# Mutations at the interface of a minibinder and a UTRA domain

An arginine, long and positively charged, projects from a β-strand in the site studied here on a UTRA domain-containing protein from Streptomyces xanthochromogenes. All structures and binding outcomes were predicted computationally, and none was measured in an assay.

Target sequence: MVRMTKTRARGGLASLLKVPLHSPLSELLCVGYEGDSPHSLIRVSVPRDLAPINLQAEVPCWGSVETALAEVRPALADTQETVAARLPTRSEAATLRISTTLAVLAITRVLTDITVRVAEAAHLDLPGDRANALFTTHRTTPGRPAQR

Starting 93-residue minibinder: GRLRNRLTIELGDVTVDVDIRIDPDGDVDVDASADRDPSEYLPLIQAVVRESLEFPLRLFARNNRLRGFDSSLALWLEDGRLVAEASATPRPS

Folding the sequences together gives this model.
């Protein structure tokens, strides 16, 4: 599912995009699925002048969103990502159909184009087996993880 | 052109910084460092860095009209320090 909305830059998002508060943005919300199960939540925010087109329909994942935007923007030159493990919010857990006790990998990604302008900011939540399995492995190996 | 991905991984009280650079010829260089002992999280760090390497390679391939890359990453501890080695080979058109 892909939902596109028009919004204005606020708070931390304005800072990430290096635009004034209230600058016009386009926001895409994408829930990635494996079969009928949601497995990723992706929110992409773009300054509206850099993505004036209407991104259509059946965009199945954040990779497809990246591809569609790349067709209409200057080439990207730099990315910056922050990855953290945290518990989801209640809204995130509901959208991903997971327990609020299941950790997610929360990724913030900022893309800068060859003109040195911030082209987009994305927030990705990657829930479930990957993060939970890694945390479970660390807990069940009694603090002596020296695997060879 | 050149591409750079700067990655910060925050796990508990450990912060890992990773710098991925792809030069115009497609050669990949990866540097990683941690502010505290990362041993407890090493498998997760390896998985995240491997995933993060694929994104800039995909961007580089698109910018240069290449089909893609076959890539490899090794990340390990050597005398308490993170060491990374990466390579990428363009796939034929």

Initially, the binder's first strand paired through backbone hydrogen bonds with target Ala77, Thr79, Glu81 and Val83. Its first helix lay against that arginine, Arg109, and reached target Glu66, Ala70 and Leu76. Each trial modified the running best, and only predicted improvements were carried forward.

## Trial 1: R4H+P43D+F55L

Set against the running best, R4H+P43D+F55L showed inferior predicted binding. Binder His4 preserved the strand pairing, but in the helix Asp43 lost proline's contact with target His138. Leu55 touched target Thr79 and Arg109 without reaching Leu111 as phenylalanine had. This trial could not apportion the decline among the mutations.

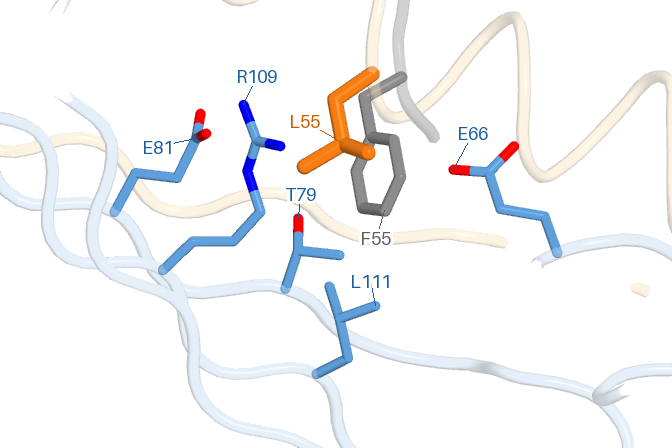
F55L, with the old side chain gray, the new one orange, and target residues including Thr79, Arg109 and Leu111 blue. These views use one predicted model apiece and draw its polar contacts as dashes; some don't hold up in repeat predictions, and the text doesn't count them.

## Trial 2: Y41P

For Y41P, predicted affinity declined steeply. Binder Tyr41, in a loop, had no stable target contact, yet the variant could not be placed reliably. Proline restricts the backbone and may have distorted the approach to the helix.

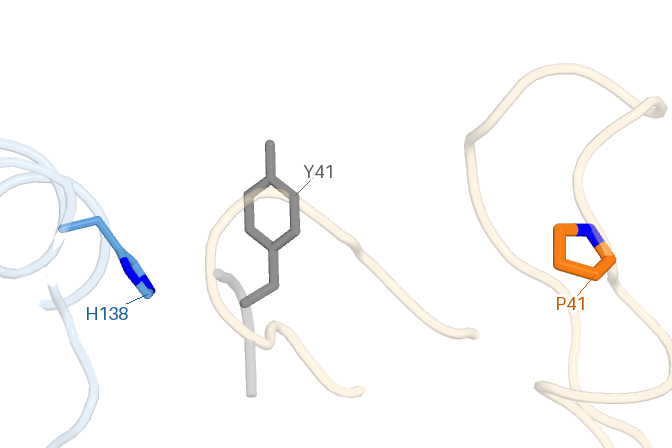
Y41P laid onto the earlier pose, with target His138.

## Trial 3: N63Q

The computed change in binding for N63Q was a large increase, making it the running best. In the binder's helix, glutamine retained asparagine's hydrogen bond to the target's Leu76 backbone and added packing against Ala75 and Leu76. Its extra methylene probably supplied the reach to do both.

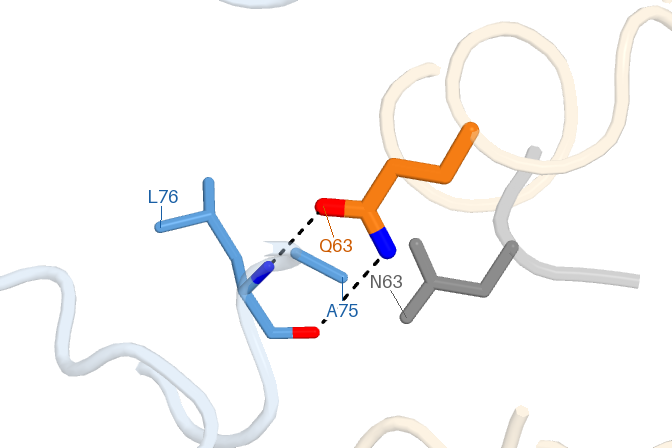
N63Q with target Ala75 and Leu76.

## Trial 4: L3N+L7T+R62N

Evaluation of L3N+L7T+R62N suggested much poorer predicted binding. Binder Asn3 only grazed target Ala77, where leucine had packed, and Asn62 lacked arginine's salt bridge to target Glu66 and contact with Ala70. Although Thr7 gained a hydrogen bond to target Glu81, the binder shifted and its Arg4 and Asn5 lost hydrogen bonds. No single cause was isolated.

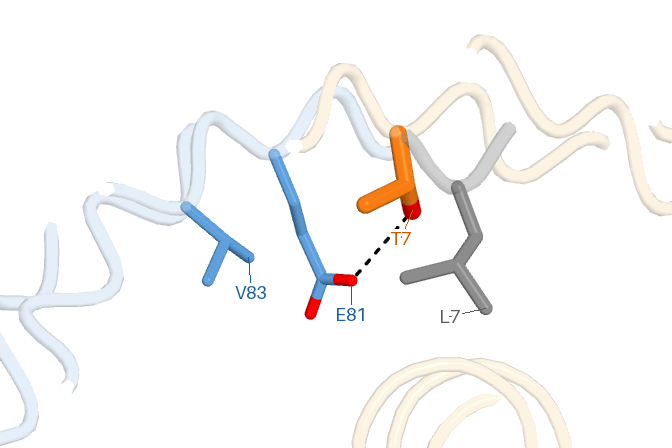
L7T with target Glu81 and Val83.

## Trial 5: R4H

According to the model, R4H probably lowered affinity. The binder strand still paired with target Ala77 and Thr79, but a further hydrogen bond to Thr79 disappeared, and in the shifted pose binder Asn5 stopped packing against target Glu81. This mutation may therefore have contributed to the decline in trial 1.

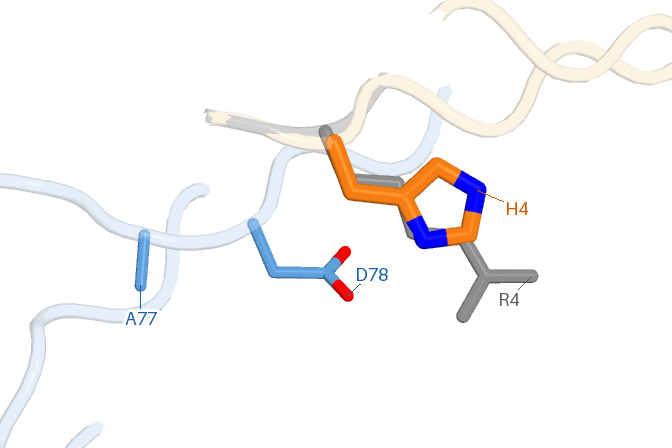
R4H with target Ala77 and Asp78, the old binder laid onto the new pose.

## Trial 6: F55H

Compared with the running best, F55H was far inferior in predicted binding. Binder Phe55 had spanned target Thr79, Arg109 and Leu111, whereas histidine touched only Arg109. The smaller, more polar ring apparently covered this patch less well, and a new contact between binder Ala47 and target Leu134 did not compensate.

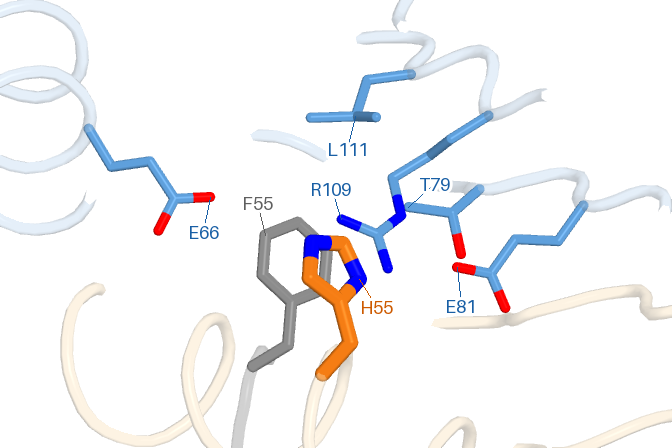
F55H with target Thr79, Arg109 and Leu111.

## Trial 7: E10D

With E10D, predicted affinity held roughly steady, and the mutation was not retained. Both acids hydrogen-bonded to target Val83 through the main chain, which plausibly explained why this binder strand position tolerated a shorter side chain.

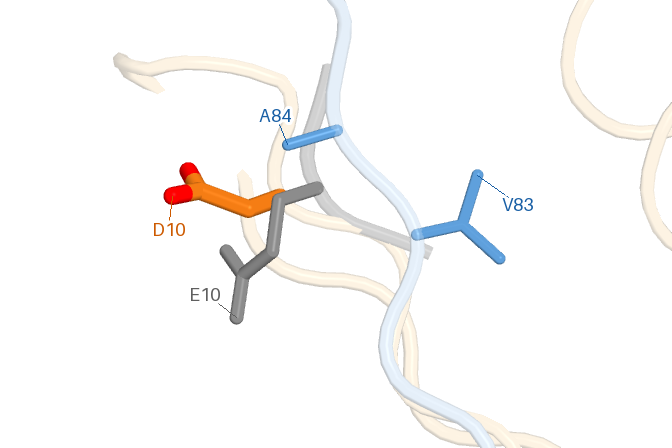
E10D with target Val83 and Ala84.

## Trial 8: F55E

F55E brought a large decrease in computed binding. Phenylalanine's packing against target Thr79, Arg109 and Leu111 gave way to a complex too uncertain to interpret. A carboxylate was apparently a poor substitute for the ring, even near an arginine.

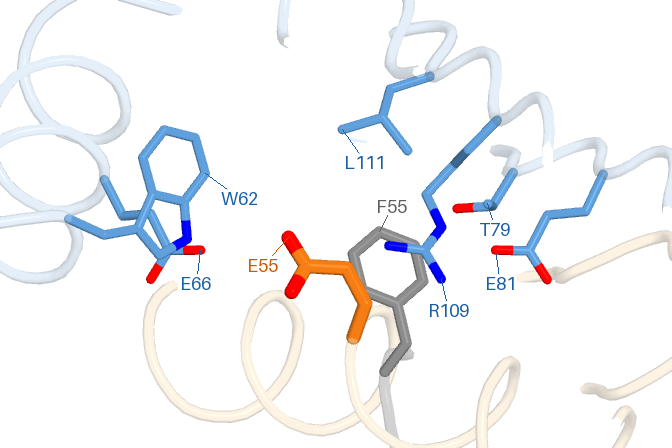
F55E with target Trp62, Glu66, Thr79, Glu81, Arg109 and Leu111.

## Trial 9: N5H

Modelling N5H suggested essentially unchanged binding, so the running best stood. Binder His5 kept asparagine's hydrogen bond to target Thr79 and its packing against Glu81, but lost the hydrogen bond to Glu81. As the pose shifted, binder Arg6 and Thr8 gained contacts with target Gln80 and Thr82, respectively, perhaps balancing the loss.

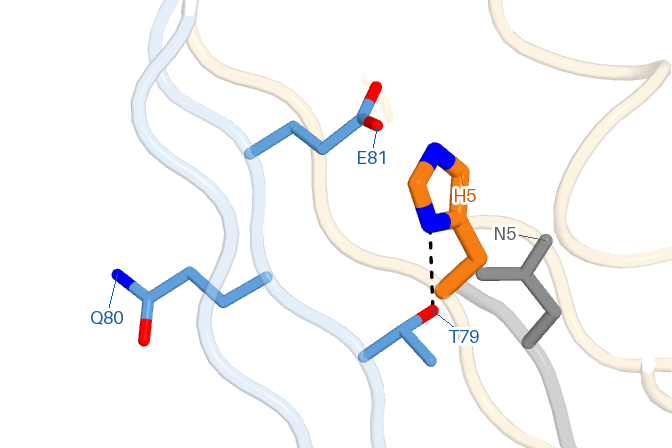
N5H with target Thr79, Gln80 and Glu81.

## Trial 10: Q63M

By the model's estimate, Q63M probably weakened affinity greatly. Methionine only brushed target Ala75 and Leu76, the hydrogen bond to the Leu76 backbone vanished, and the binder moved. Length without a polar tip seemed insufficient to hold this target loop.

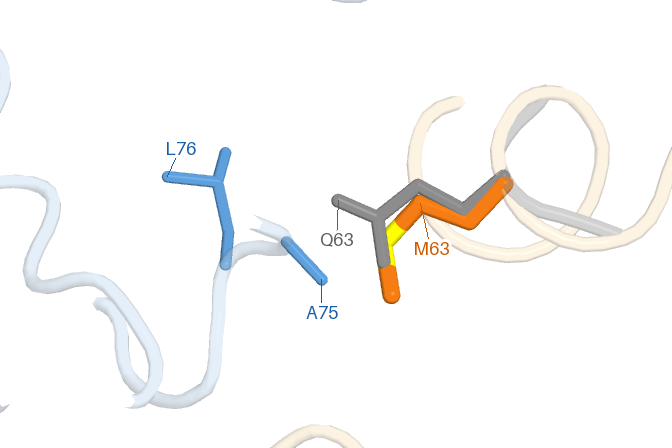
Q63M with target Ala75 and Leu76, the old binder laid onto the new pose.

## Trial 11: Q63E

Q63E fell far below the running best in predicted binding. Glutamate still hydrogen-bonded to the target's Leu76 backbone and touched Ala75, but no longer packed against Leu76. Since it resembles glutamine in shape, the cost of partly burying a charge was a plausible explanation.

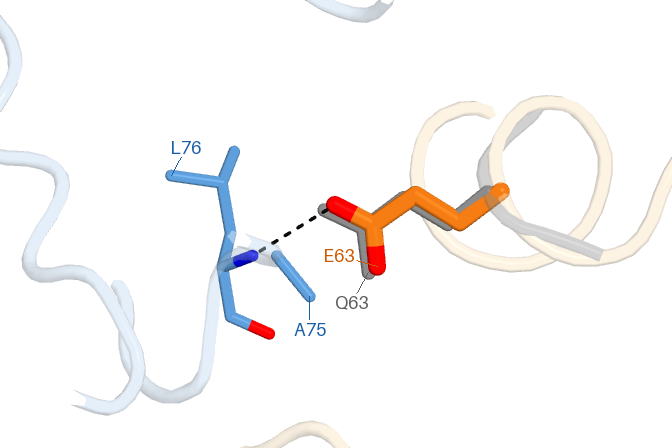
Q63E with target Ala75 and Leu76.

## Trial 12: D27R

For D27R, expected affinity stayed about the same, and the running best remained. Although the pose shifted, neither residue on the binder's third strand made lasting contact with the target, consistent with its tolerance of a charge reversal.

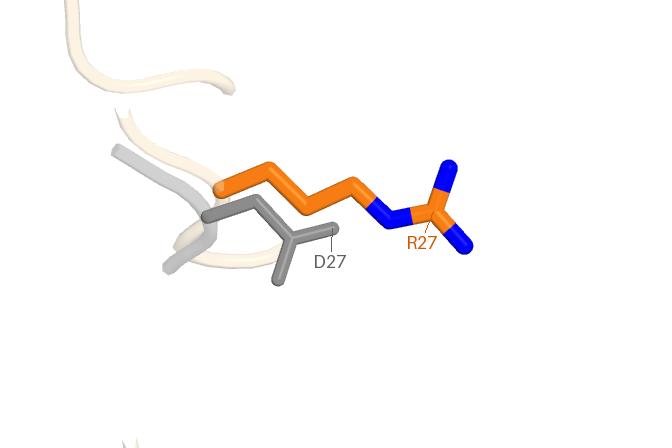
D27R, with no target residue close enough to be drawn.

## Trial 13: R4K+E40D+F55K

The predicted effect of R4K+E40D+F55K was a large decrease in binding. No dependable arrangement of the complex emerged. Binder Arg4 had paired with the target strand and Phe55 had packed beside target Arg109, while binder Glu40 had no steady partner. Repulsion between Lys55 and the target arginine was possible, but was not tested separately.

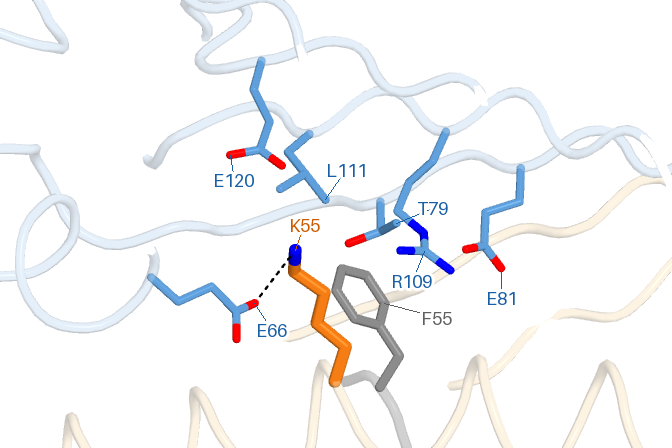
F55K with target Glu66, Thr79, Glu81, Arg109, Leu111 and Glu120.

## Trial 14: L44E

Calculations on L44E suggested better binding, and it joined N63Q in the running best. In the binder's helix, leucine had rested against target Leu105 and Leu134. Glutamate kept the Leu134 contact and both packed against and hydrogen-bonded to target Thr137, which binder Tyr41 now also touched. A nonpolar stem with a polar tip seemed to suit this mixed surface.

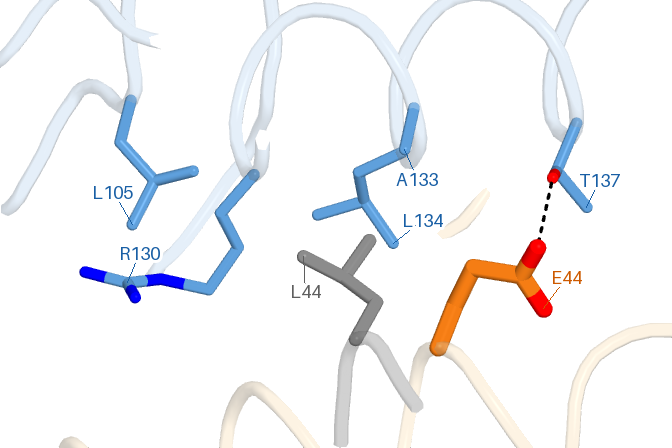
L44E with target Leu105, Arg130, Ala133, Leu134 and Thr137.

## Trial 15: L3R+N5E+R62H

The model indicated that L3R+N5E+R62H probably reduced affinity severely. The variant had no trustworthy pose. Previously, binder Leu3 had packed against target Ala77, Asn5 had hydrogen-bonded to target Thr79 and Glu81, and Arg62 had formed a salt bridge with target Glu66. Disrupting these contacts, or placing an acid beside Glu81, could have contributed.

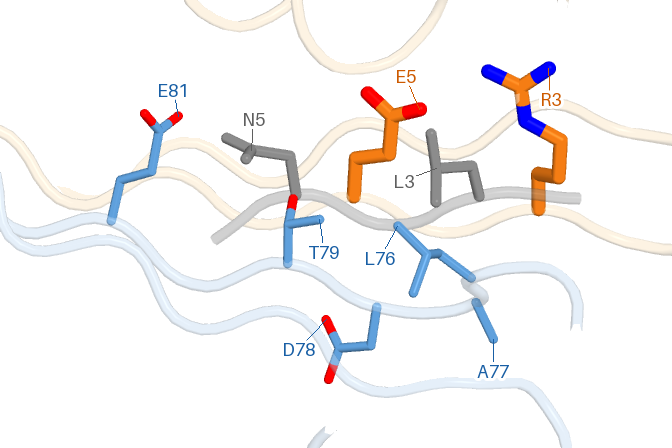
N5E and L3R laid onto the earlier pose, with target Leu76, Ala77, Asp78, Thr79 and Glu81.

## Trial 16: F55T

Against the running best, F55T was predicted to bind far less well. Binder Phe55 had covered target Thr79, Glu81, Arg109 and Leu111, and with threonine no convincing complex was found. The small side chain presumably left this patch underfilled, with nothing to compensate.

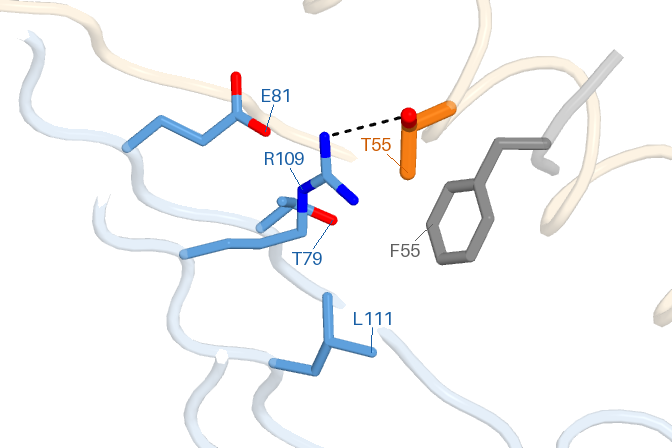
F55T with target Thr79, Glu81, Arg109 and Leu111.

## Trial 17: T8R

For T8R, modelled affinity scarcely changed, and the mutation was set aside. Arginine reproduced threonine's backbone hydrogen bonds to target Glu81 and Val83 and its packing against Thr82. This binder strand position seemed to contribute chiefly through its main chain.

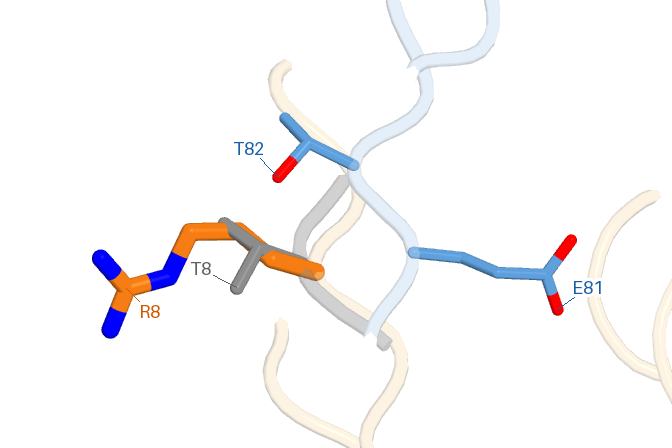
T8R with target Glu81 and Thr82.

## Trial 18: N5H+E40R+F55T

N5H+E40R+F55T produced an increase in computed binding and became the running best. In the binder's loop, Arg40 hydrogen-bonded to the backbone of target Thr137, a residue glutamate had merely skimmed. His5 kept the hydrogen bond to target Thr79 and exchanged the one to Glu81 for packing. Thr55 retained only target Arg109, but binder Pro56 now met target Thr79, and binder Leu3 reached target Asp78.

Alone, F55T had been strongly unfavorable, and N5H had been neutral in an earlier design. The new contacts may have offset the missing ring, but E40R was never tried alone and could not be given the credit.

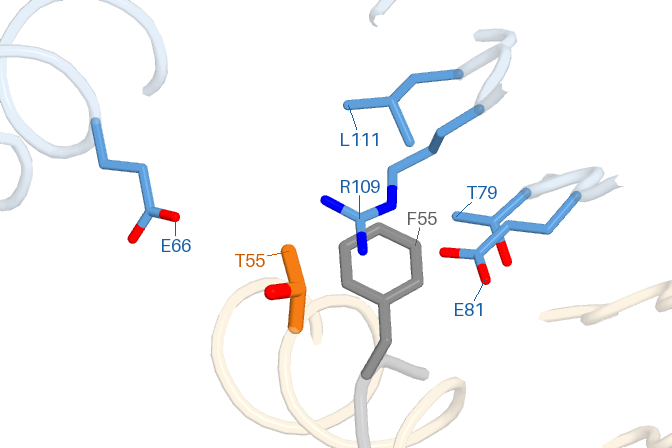
F55T with target Glu66, Thr79, Glu81, Arg109 and Leu111.

## The design carrying N5H+E40R+L44E+F55T+N63Q

The best design overall combined the mutations of trials 3, 14 and 18. Its interface was modelled with confidence, and its predicted binding far exceeded that of the starting design.

Final sequence: GRLRHRLTIELGDVTVDVDIRIDPDGDVDVDASADRDPSRYLPEIQAVVRESLETPLRLFARQNRLRGFDSSLALWLEDGRLVAEASATPRPS

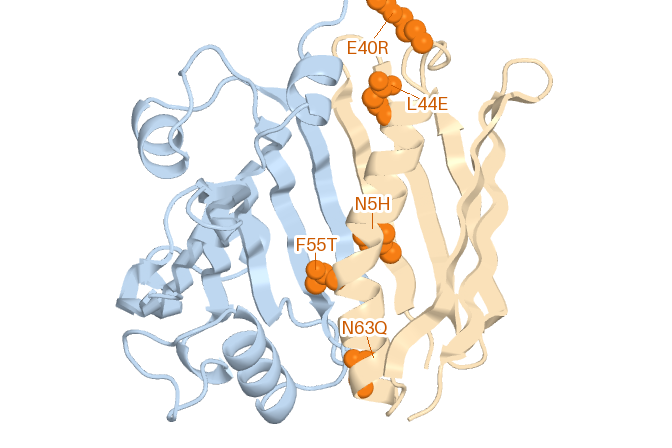
The final complex, with the target pale blue, the binder pale orange and side chains that differ from the start as orange spheres.

The predictions favored a binder strand paired with the target from Ala77 to Val83, supported by a helix. Binder positions 8 and 10 tolerated the substitutions tried, position 5 accepted asparagine or histidine, and position 4 preferred arginine to histidine. The clearest preference was for glutamine at binder position 63, whose long, neutral amide side chain both packed and hydrogen-bonded at target Leu76. Glutamate was favored over leucine at position 44, beside target Leu134, although its hydrogen bond to Thr137 did not persist in the final complex.

At binder position 55, facing target Arg109, phenylalanine outperformed every single replacement tried, and threonine succeeded only alongside His5 and Arg40. The predictions disfavored a charge at 55, glutamate or methionine at 63, proline at 41, and the combinations that removed both the binder's nonpolar Leu3 and its Arg62.